The binder covers a patch on a BON domain-containing protein from Ciceribacter, made up of one face of a helix, the loop that follows it and the neighboring strands. The surface mixes exposed hydrophobic side chains with charged ones and offers backbone groups for hydrogen bonding.

Target sequence: MPAERNAGTRSGDSREKTRDDALIADQVAAQLEQNPFLDPRSVSVSVEHRRVVLAGVVDTPEASLRAERDALSIEGVYACENRLEVGASESGRLRDG

The starting design is a helical minibinder of 88 residues: SSRAKEIAKKLGIDEEDLEIIVRNAATKNVLEGGLSTKEIVELAVEDIKEKFPDAKFDDVEELKEYARETAKEIAKIVGWKWNEEDLN

Modelled complex:
């Protein structure tokens, strides 16, 4: 089991944190593609400062929780803010723009 | 909630941050097949100390009760049954 511990990493280098965020976003997206509870095309992933934000629409509350679990399973994730809405796809009409 | 707001105030962190930290800890614990308030609190405390090193932990009993409530909500969502003995 490859365990990489960065104990004592105290660098405030924002470049390194930005690279980590991009890697986290890719890994979360890949994990969501393997999730049988949801359509990954309905979920948007953004990451900033190792904080994952999930947005979009899923069919069930369980799908929402399992998407959050997927994000939390990725190494380096500090938190997942779950903004997914649970709803029937047909009731998700676009707002008046 | 008012419970999360009071706990966050005592810890010296934002209410939203506390809610996210506890929800994330509870979601991980419940979906992994475990339901342990103690483990949820341990995960949440470690996370808070890492992110907010000045946080004050004078009394964790309110945090434990909030974690228990959060775990019950998540368990209901996934249809998982529990006994009060499981949530000690």
């Amino acid at each position: 089991m490859p365990a990489e511990r960065n104990a004592g990493t105290r660098s405030g280098d924002s470049r390194e944190k930005t690279r980590d965020d991009a890697l986290i976003a890719d890994q979360v997206a890949a994990q969501l593609e393997q999730n049988p509870f949801l359509d990954p095309r309905s979920v948007s992933v953004s990451v900033e400062h190792r904080r994952v934000v999930l947005a979009g629409v899923v069919d069930t509350p369980e799908a929402s929780l399992r998407a959050e679990r997927d994000a939390l399973s990725i190494e380096g994730v500090y938190a997942c803010e779950n903004r997914l809405e649970v709803g029937a796809s047909e009731s998700g009409r676009l707002r008046d723009g | 909630s008012s419970r999360a707001k009071e706990i966050a105030k005592k810890l010296g962190i934002d209410e939203e941050d506390l809610e996210i930290i506890v929800r994330n800890a509870a979601t991980k614990n419940v979906l992994e097949g475990g339901l342990s308030t103690k483990e949820i609190v341990e995960l949440a405390v470690e996370d808070i100390k890492e992110k907010f090193p000045d946080a004050k932990f004078d009394d964790v009993e309110e945090l434990k009760e909030y974690a228990r409530e959060t775990a019950k909500e998540i368990a209901k969502i996934v249809g998982w049954k529990w006994n009060e003995e499981d949530l000690n």

All structures and binding outcomes here are computed, not measured. Each trial makes one or two swaps in the incumbent, the best design so far.

## Trial 1: positions 51 and 78

Swapping K to F at position 51 and V to N at position 78 is predicted to be deleterious. In the starting design, K51 on the binder's third helix lies against target Y78 and hydrogen bonds to its backbone, while binder V78 on the fourth helix meets target E62. The variant cannot be placed reliably. A phenylalanine side chain cannot donate a hydrogen bond, but either swap could be responsible, and both are dropped.

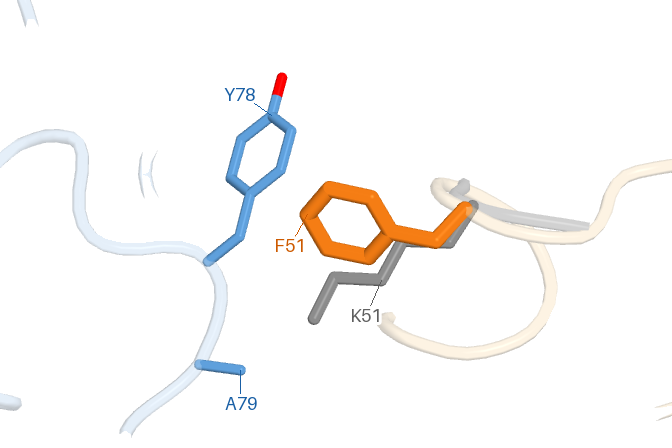
K to F at position 51 near target Y78 and A79, overlaid on the earlier pose, with the old side chain gray, the new one orange and target residues blue. Dashes in these pictures mark polar contacts in a single prediction; the text counts only contacts that most of the models share.

## Trial 2: positions 21 and 81

Predicted binding improves with I to L at position 21 and K to E at position 81. On the binder's second helix, I21 has no steady partner, whereas leucine grazes target Y78 and A79. Binder T27 also gains contact with target L65. Position 81, in a binder loop, has no lasting contact in either form. Leucine's shape may suit the surface better, though its effect is not isolated. Both swaps carry forward.

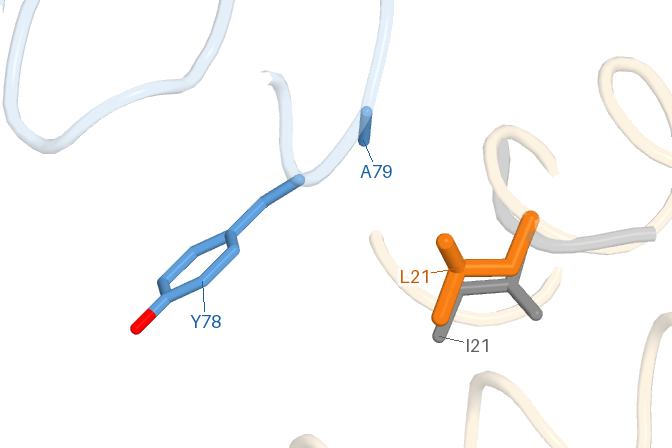
I to L at position 21, beside target Y78 and A79.

## Trial 3: position 31

L to M at position 31 is strongly favored by the calculation and joins the incumbent. Both side chains reach from the second helix to target R66 and R69. Elsewhere, binder L21 settles against target Y78 and A79, and binder K28 leaves target L72. Flexible methionine may let the helix seat differently, but the contacts do not explain so large a gain.

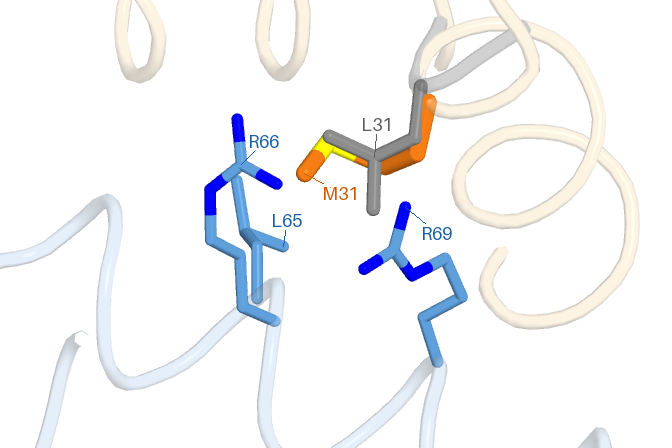
L to M at position 31, with target L65, R66 and R69.

## Trial 4: positions 19 and 52

With E to K at position 19 and F to L at position 52, the design is expected to be a stronger binder. Position 19, on the second helix, has no steady target contact before or after, and loop position 52 only brushes target Y78 either way. Binder R23 gains packing against target E68, while binder T27 loses a hydrogen bond to that glutamate and binder L21 loses its packing with target A79. These mixed changes offer no clear explanation. Both swaps are kept.

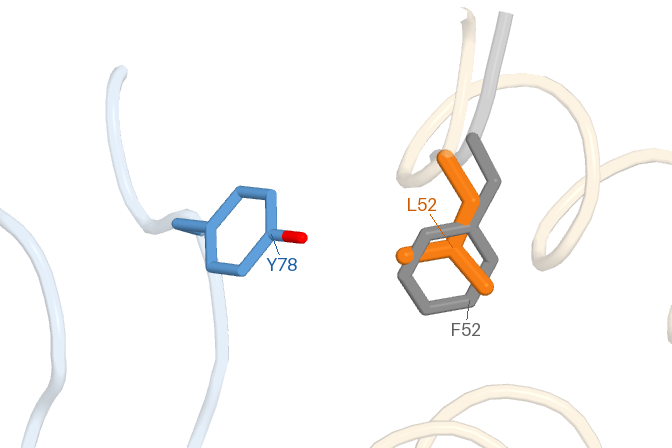
F to L at position 52, next to target Y78.

## Trial 5: positions 21 and 51

L to T at position 21 with K to E at position 51 reduces predicted binding. Both original residues rest against target Y78, and K51 also hydrogen bonds to it. Threonine makes no steady contact, and glutamate retains only a glancing one. Loosening the hold on this tyrosine is the likely cost, though it cannot be divided between the swaps. The incumbent stands.

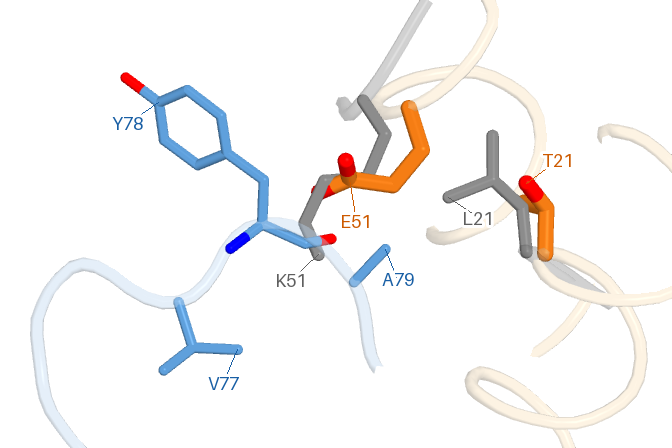
K to E at position 51 and L to T at position 21, with target V77, Y78 and A79.

## Trial 6: position 77

I to K at position 77 is predicted to be neutral and is not kept. The isoleucine, on the fourth helix, covers target P61 and L65, whereas lysine just skims P61. Binder R23 also loses its packing against target E68. This hydrophobic contact at position 77 apparently contributes little.

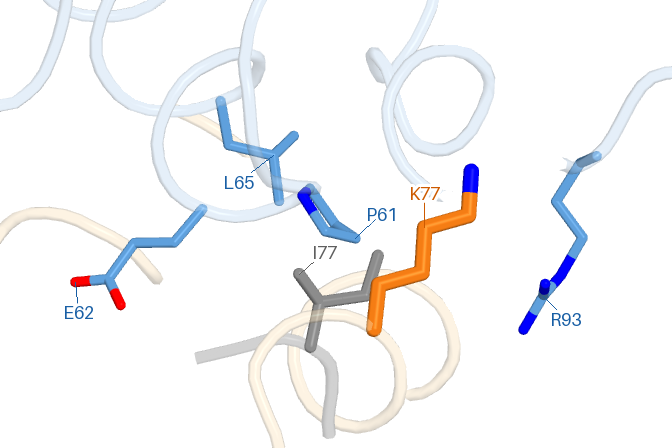
I to K at position 77, among target P61, E62, L65 and R93.

## Trial 7: positions 23 and 52

Predicted binding is essentially unchanged by R to K at position 23 and L to M at position 52. From the second helix, lysine preserves arginine's packing and salt bridge with target E68, suggesting that either positive side chain serves. Methionine gives up the faint contact with target Y78, and binder M31 picks up target L65. Neither swap is retained.

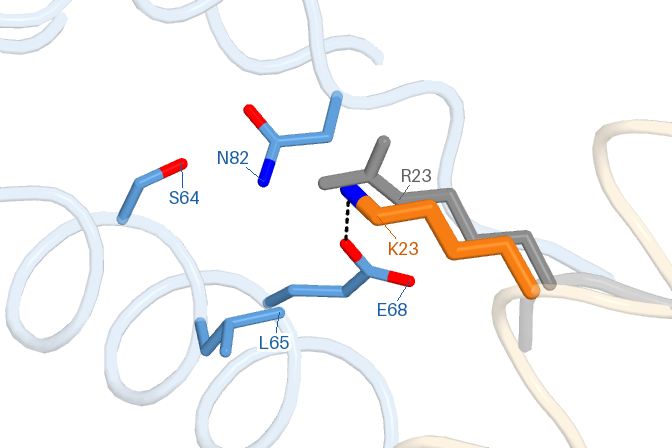
R to K at position 23, with target S64, L65, E68 and N82.

## Trial 8: position 24

N to W at position 24 is strongly disfavored by the calculation. The asparagine, on the second helix, links the target's helix and strand: it hydrogen bonds to E68 and the backbone of C80 while nestling against L72 and C80. The tryptophan variant has no dependable pose. Its ring is probably too bulky and cannot reproduce both bonds, and the incumbent keeps N24.

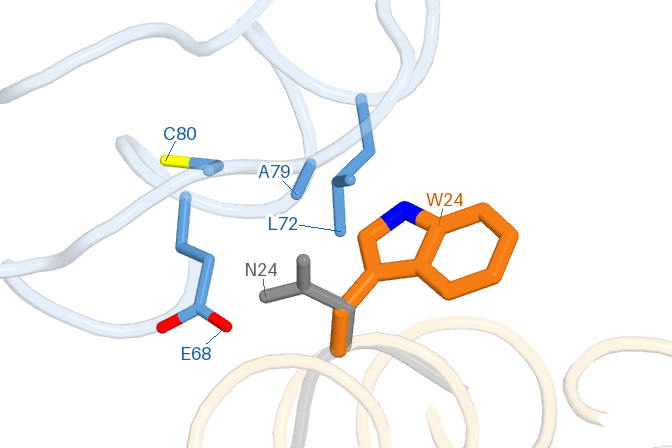
N to W at position 24, overlaid on the earlier pose, with target E68, L72, A79 and C80.

## Trial 9: positions 23 and 27

Combining R to Y at position 23 with T to L at position 27 is expected to give a much weaker binder. The original residues, a helical turn apart, both lie against target E68, and R23 pairs with its charge. The variant's placement is uncertain, but surrounding a carboxylate with less polar groups while removing its countercharge is a plausible penalty. Neither swap can be blamed alone, and both are discarded.

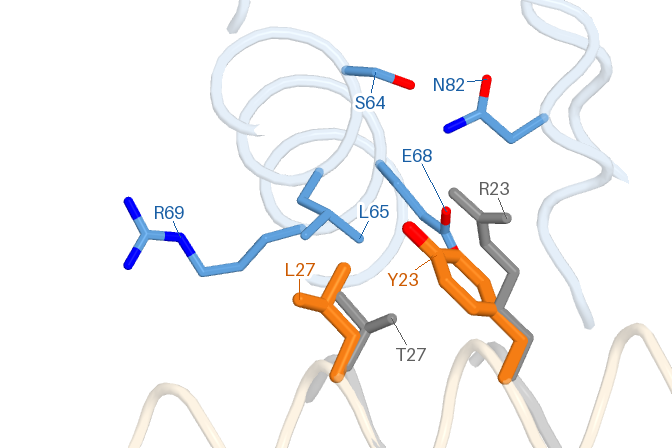
R to Y at position 23 and T to L at position 27, overlaid on the earlier pose, with target S64, L65, E68, R69 and N82.

## Trial 10: position 77

The calculation is indifferent to I to Y at position 77. Tyrosine covers target P61 and L65 as isoleucine does. Binder T27 and M31 gain contact with target L65, and binder K51 bonds to the backbone of target V77, while binder R23 loses packing with target E68. The extra contacts bring no evident advantage, so isoleucine stays.

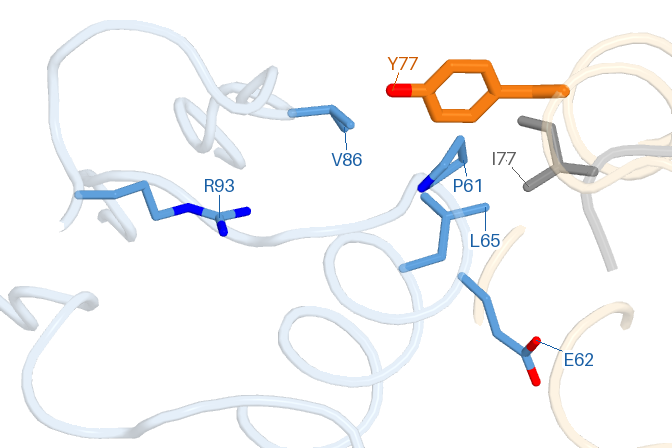
I to Y at position 77, with target P61, E62, L65, V86 and R93.

## Trial 11: positions 24 and 77

N to A at position 24 with I to T at position 77 is predicted to be highly deleterious, and the pair is dropped. No reliable pose emerges. Alanine cannot make asparagine's hydrogen bonds to target E68 and C80, and threonine offers less hydrophobic surface to target P61 and L65. Given the tolerance seen at position 77, losing N24 is the likelier cause, which would mean that avoiding bulk there is not enough.

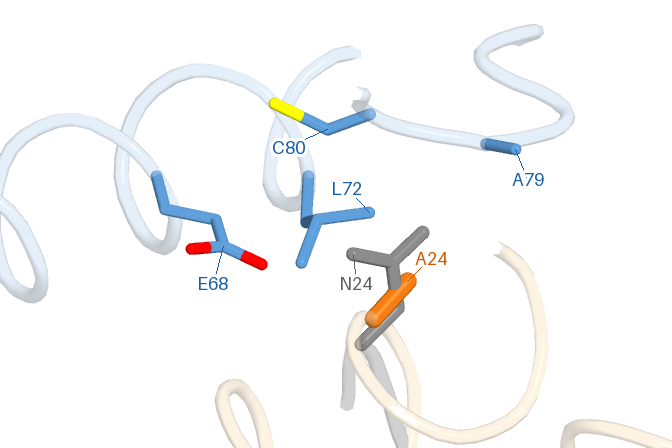
N to A at position 24, with target E68, L72, A79 and C80.

## Trial 12: positions 31 and 51

M to L at position 31 and K to M at position 51 together leave predicted binding about the same. Leucine contacts target R66 and R69 and, along with binder T27, reaches target L65. M51 loses lysine's bond to the backbone of target Y78, but keeps the packing and the hydrogen bond from its own backbone, so the charge seems dispensable. Restoring leucine does not undo the large gain of trial 3, which the contacts leave unexplained. The incumbent is unchanged.

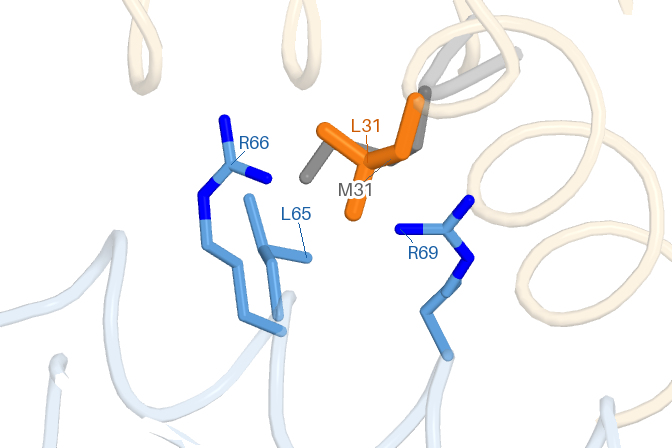
M to L at position 31, beside target L65, R66 and R69.

## Trial 13: position 20

I to V at position 20 comes out neutral in the prediction. Isoleucine, on the second helix, leans on target E81, while the shorter valine only grazes R51, A79, C80 and E81 on the target's strands. Close packing here appears optional, and the swap is not adopted.

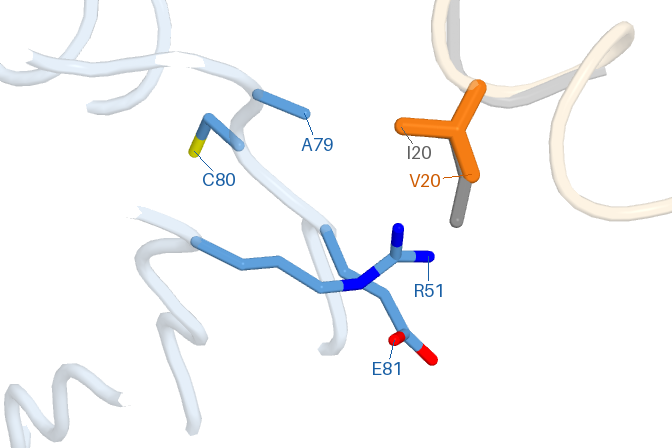
I to V at position 20, with target R51, A79, C80 and E81.

## Trial 14: positions 20 and 24

Predicted binding is sharply reduced by I to V at position 20 with N to D at position 24. Valine, here brushing target A79, is neutral alone, which points to the aspartate. D24 still touches target L72 and bonds to the backbone of target C80, but replaces the hydrogen bond to target E68 with a nearby negative charge. Binder R23 also loses packing with E68, while binder M31 gains target L65. Since the shape hardly changes, repulsion and the lost donor are the probable causes. Neither swap survives.

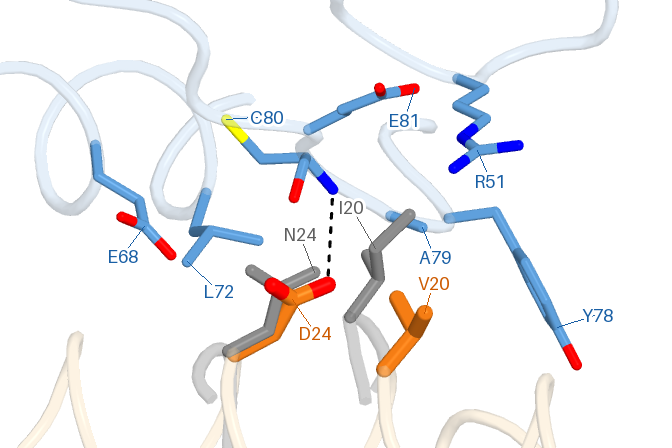
N to D at position 24 and I to V at position 20, with target residues including E68, L72, A79, C80 and E81.

## Trial 15: position 31

M to V at position 31 is neither favored nor disfavored by the calculation. Valine maintains the contacts with target R66 and R69, and binder T27 gains target L65. Methionine stays, but several aliphatic side chains seem able to rest on the nonpolar stems of these arginines.

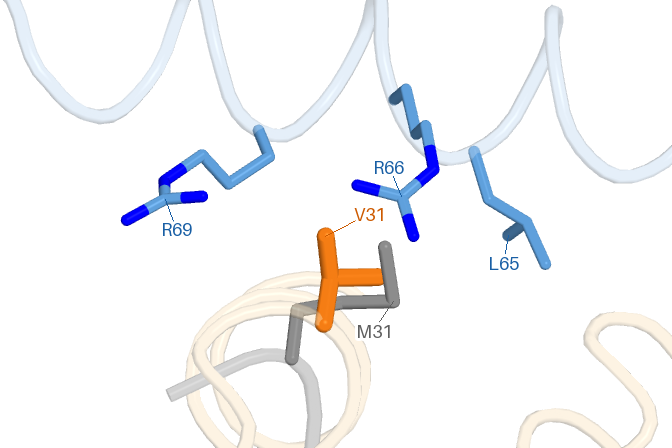
M to V at position 31, near target L65, R66 and R69.

## Trial 16: positions 77 and 78

I to A at position 77 with V to T at position 78 is predicted to be neutral. Alanine scarcely reaches target P61 and L65, while threonine keeps target E62 and adds L65. Binder T27 and M31 also meet L65, and the M31 backbone bonds to target R69. These gains may offset the smaller side chain, or position 77 may simply matter little. The incumbent remains.

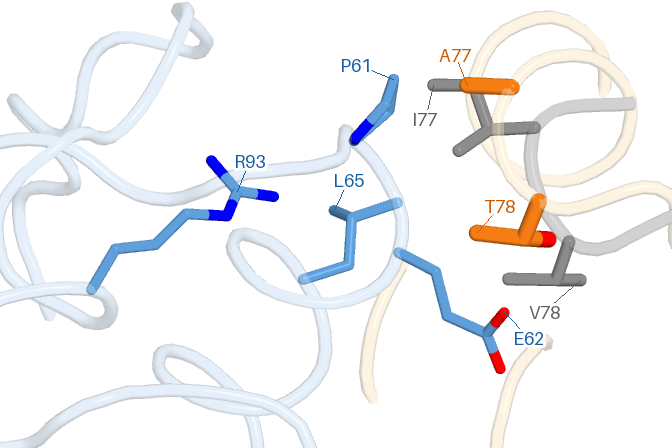
I to A at position 77 and V to T at position 78, with target P61, E62, L65 and R93.

## Trial 17: position 78

With V to K at position 78, the design is expected to bind about as well as the incumbent. Lysine keeps the packing against target E62 and adds a salt bridge to it, but also approaches the positive target R66. Attraction and repulsion may cancel, and valine is retained.

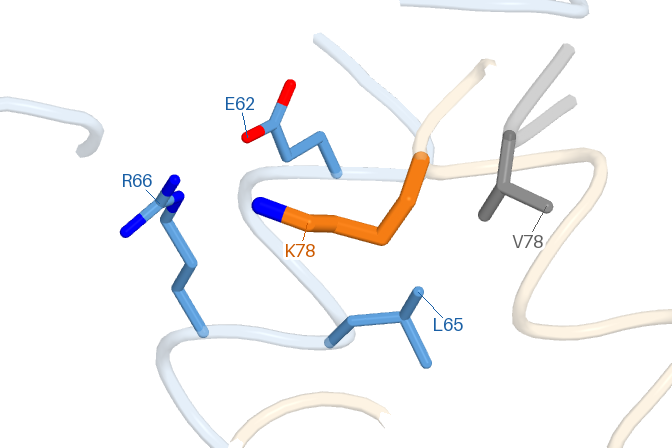
V to K at position 78, with target E62, L65 and R66.

## What this target wants

The best design is the incumbent from trial 4: SSRAKEIAKKLGIDEEDLKILVRNAATKNVMEGGLSTKEIVELAVEDIKEKLPDAKFDDVEELKEYARETAKEIAKIVGWEWNEEDLN

It carries E to K at position 19, I to L at position 21, L to M at position 31, F to L at position 52 and K to E at position 81. Its interface is confidently modelled, and its predicted binding is far better than the start's.

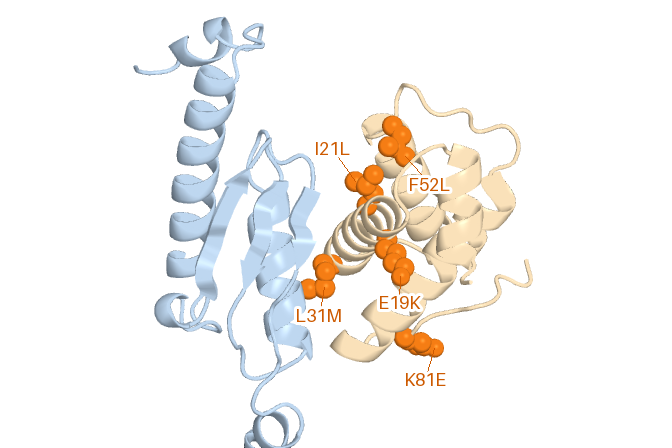
The whole final complex, with the target pale blue, the binder pale orange and side chains that differ from the start as orange spheres.

The predictions favor, above all, asparagine at binder position 24, a compact, uncharged amide that bonds to both target E68 and the backbone of target C80. Every variant with tryptophan, alanine or aspartate there fares far worse. Beside it, they favor arginine or lysine at position 23 and threonine at 27 against E68, and disfavor replacing both with tyrosine and leucine.

Around this polar center, the predictions favor leucine at position 21 and a long side chain, lysine or methionine, at 51 to hold target Y78. Position 31 suits an aliphatic residue against target R66 and R69: methionine brings the largest gain, although valine matches it in the later design. Binder D17 pairs with target R51 and binder I74 covers target L65, but neither is tested. Binder position 77 is permissive, 20 accepts valine, and 78 accepts lysine or threonine. The changes to avoid are those that loosen the hold on target Y78, strip target E68 of its polar partners or put a negative charge beside it.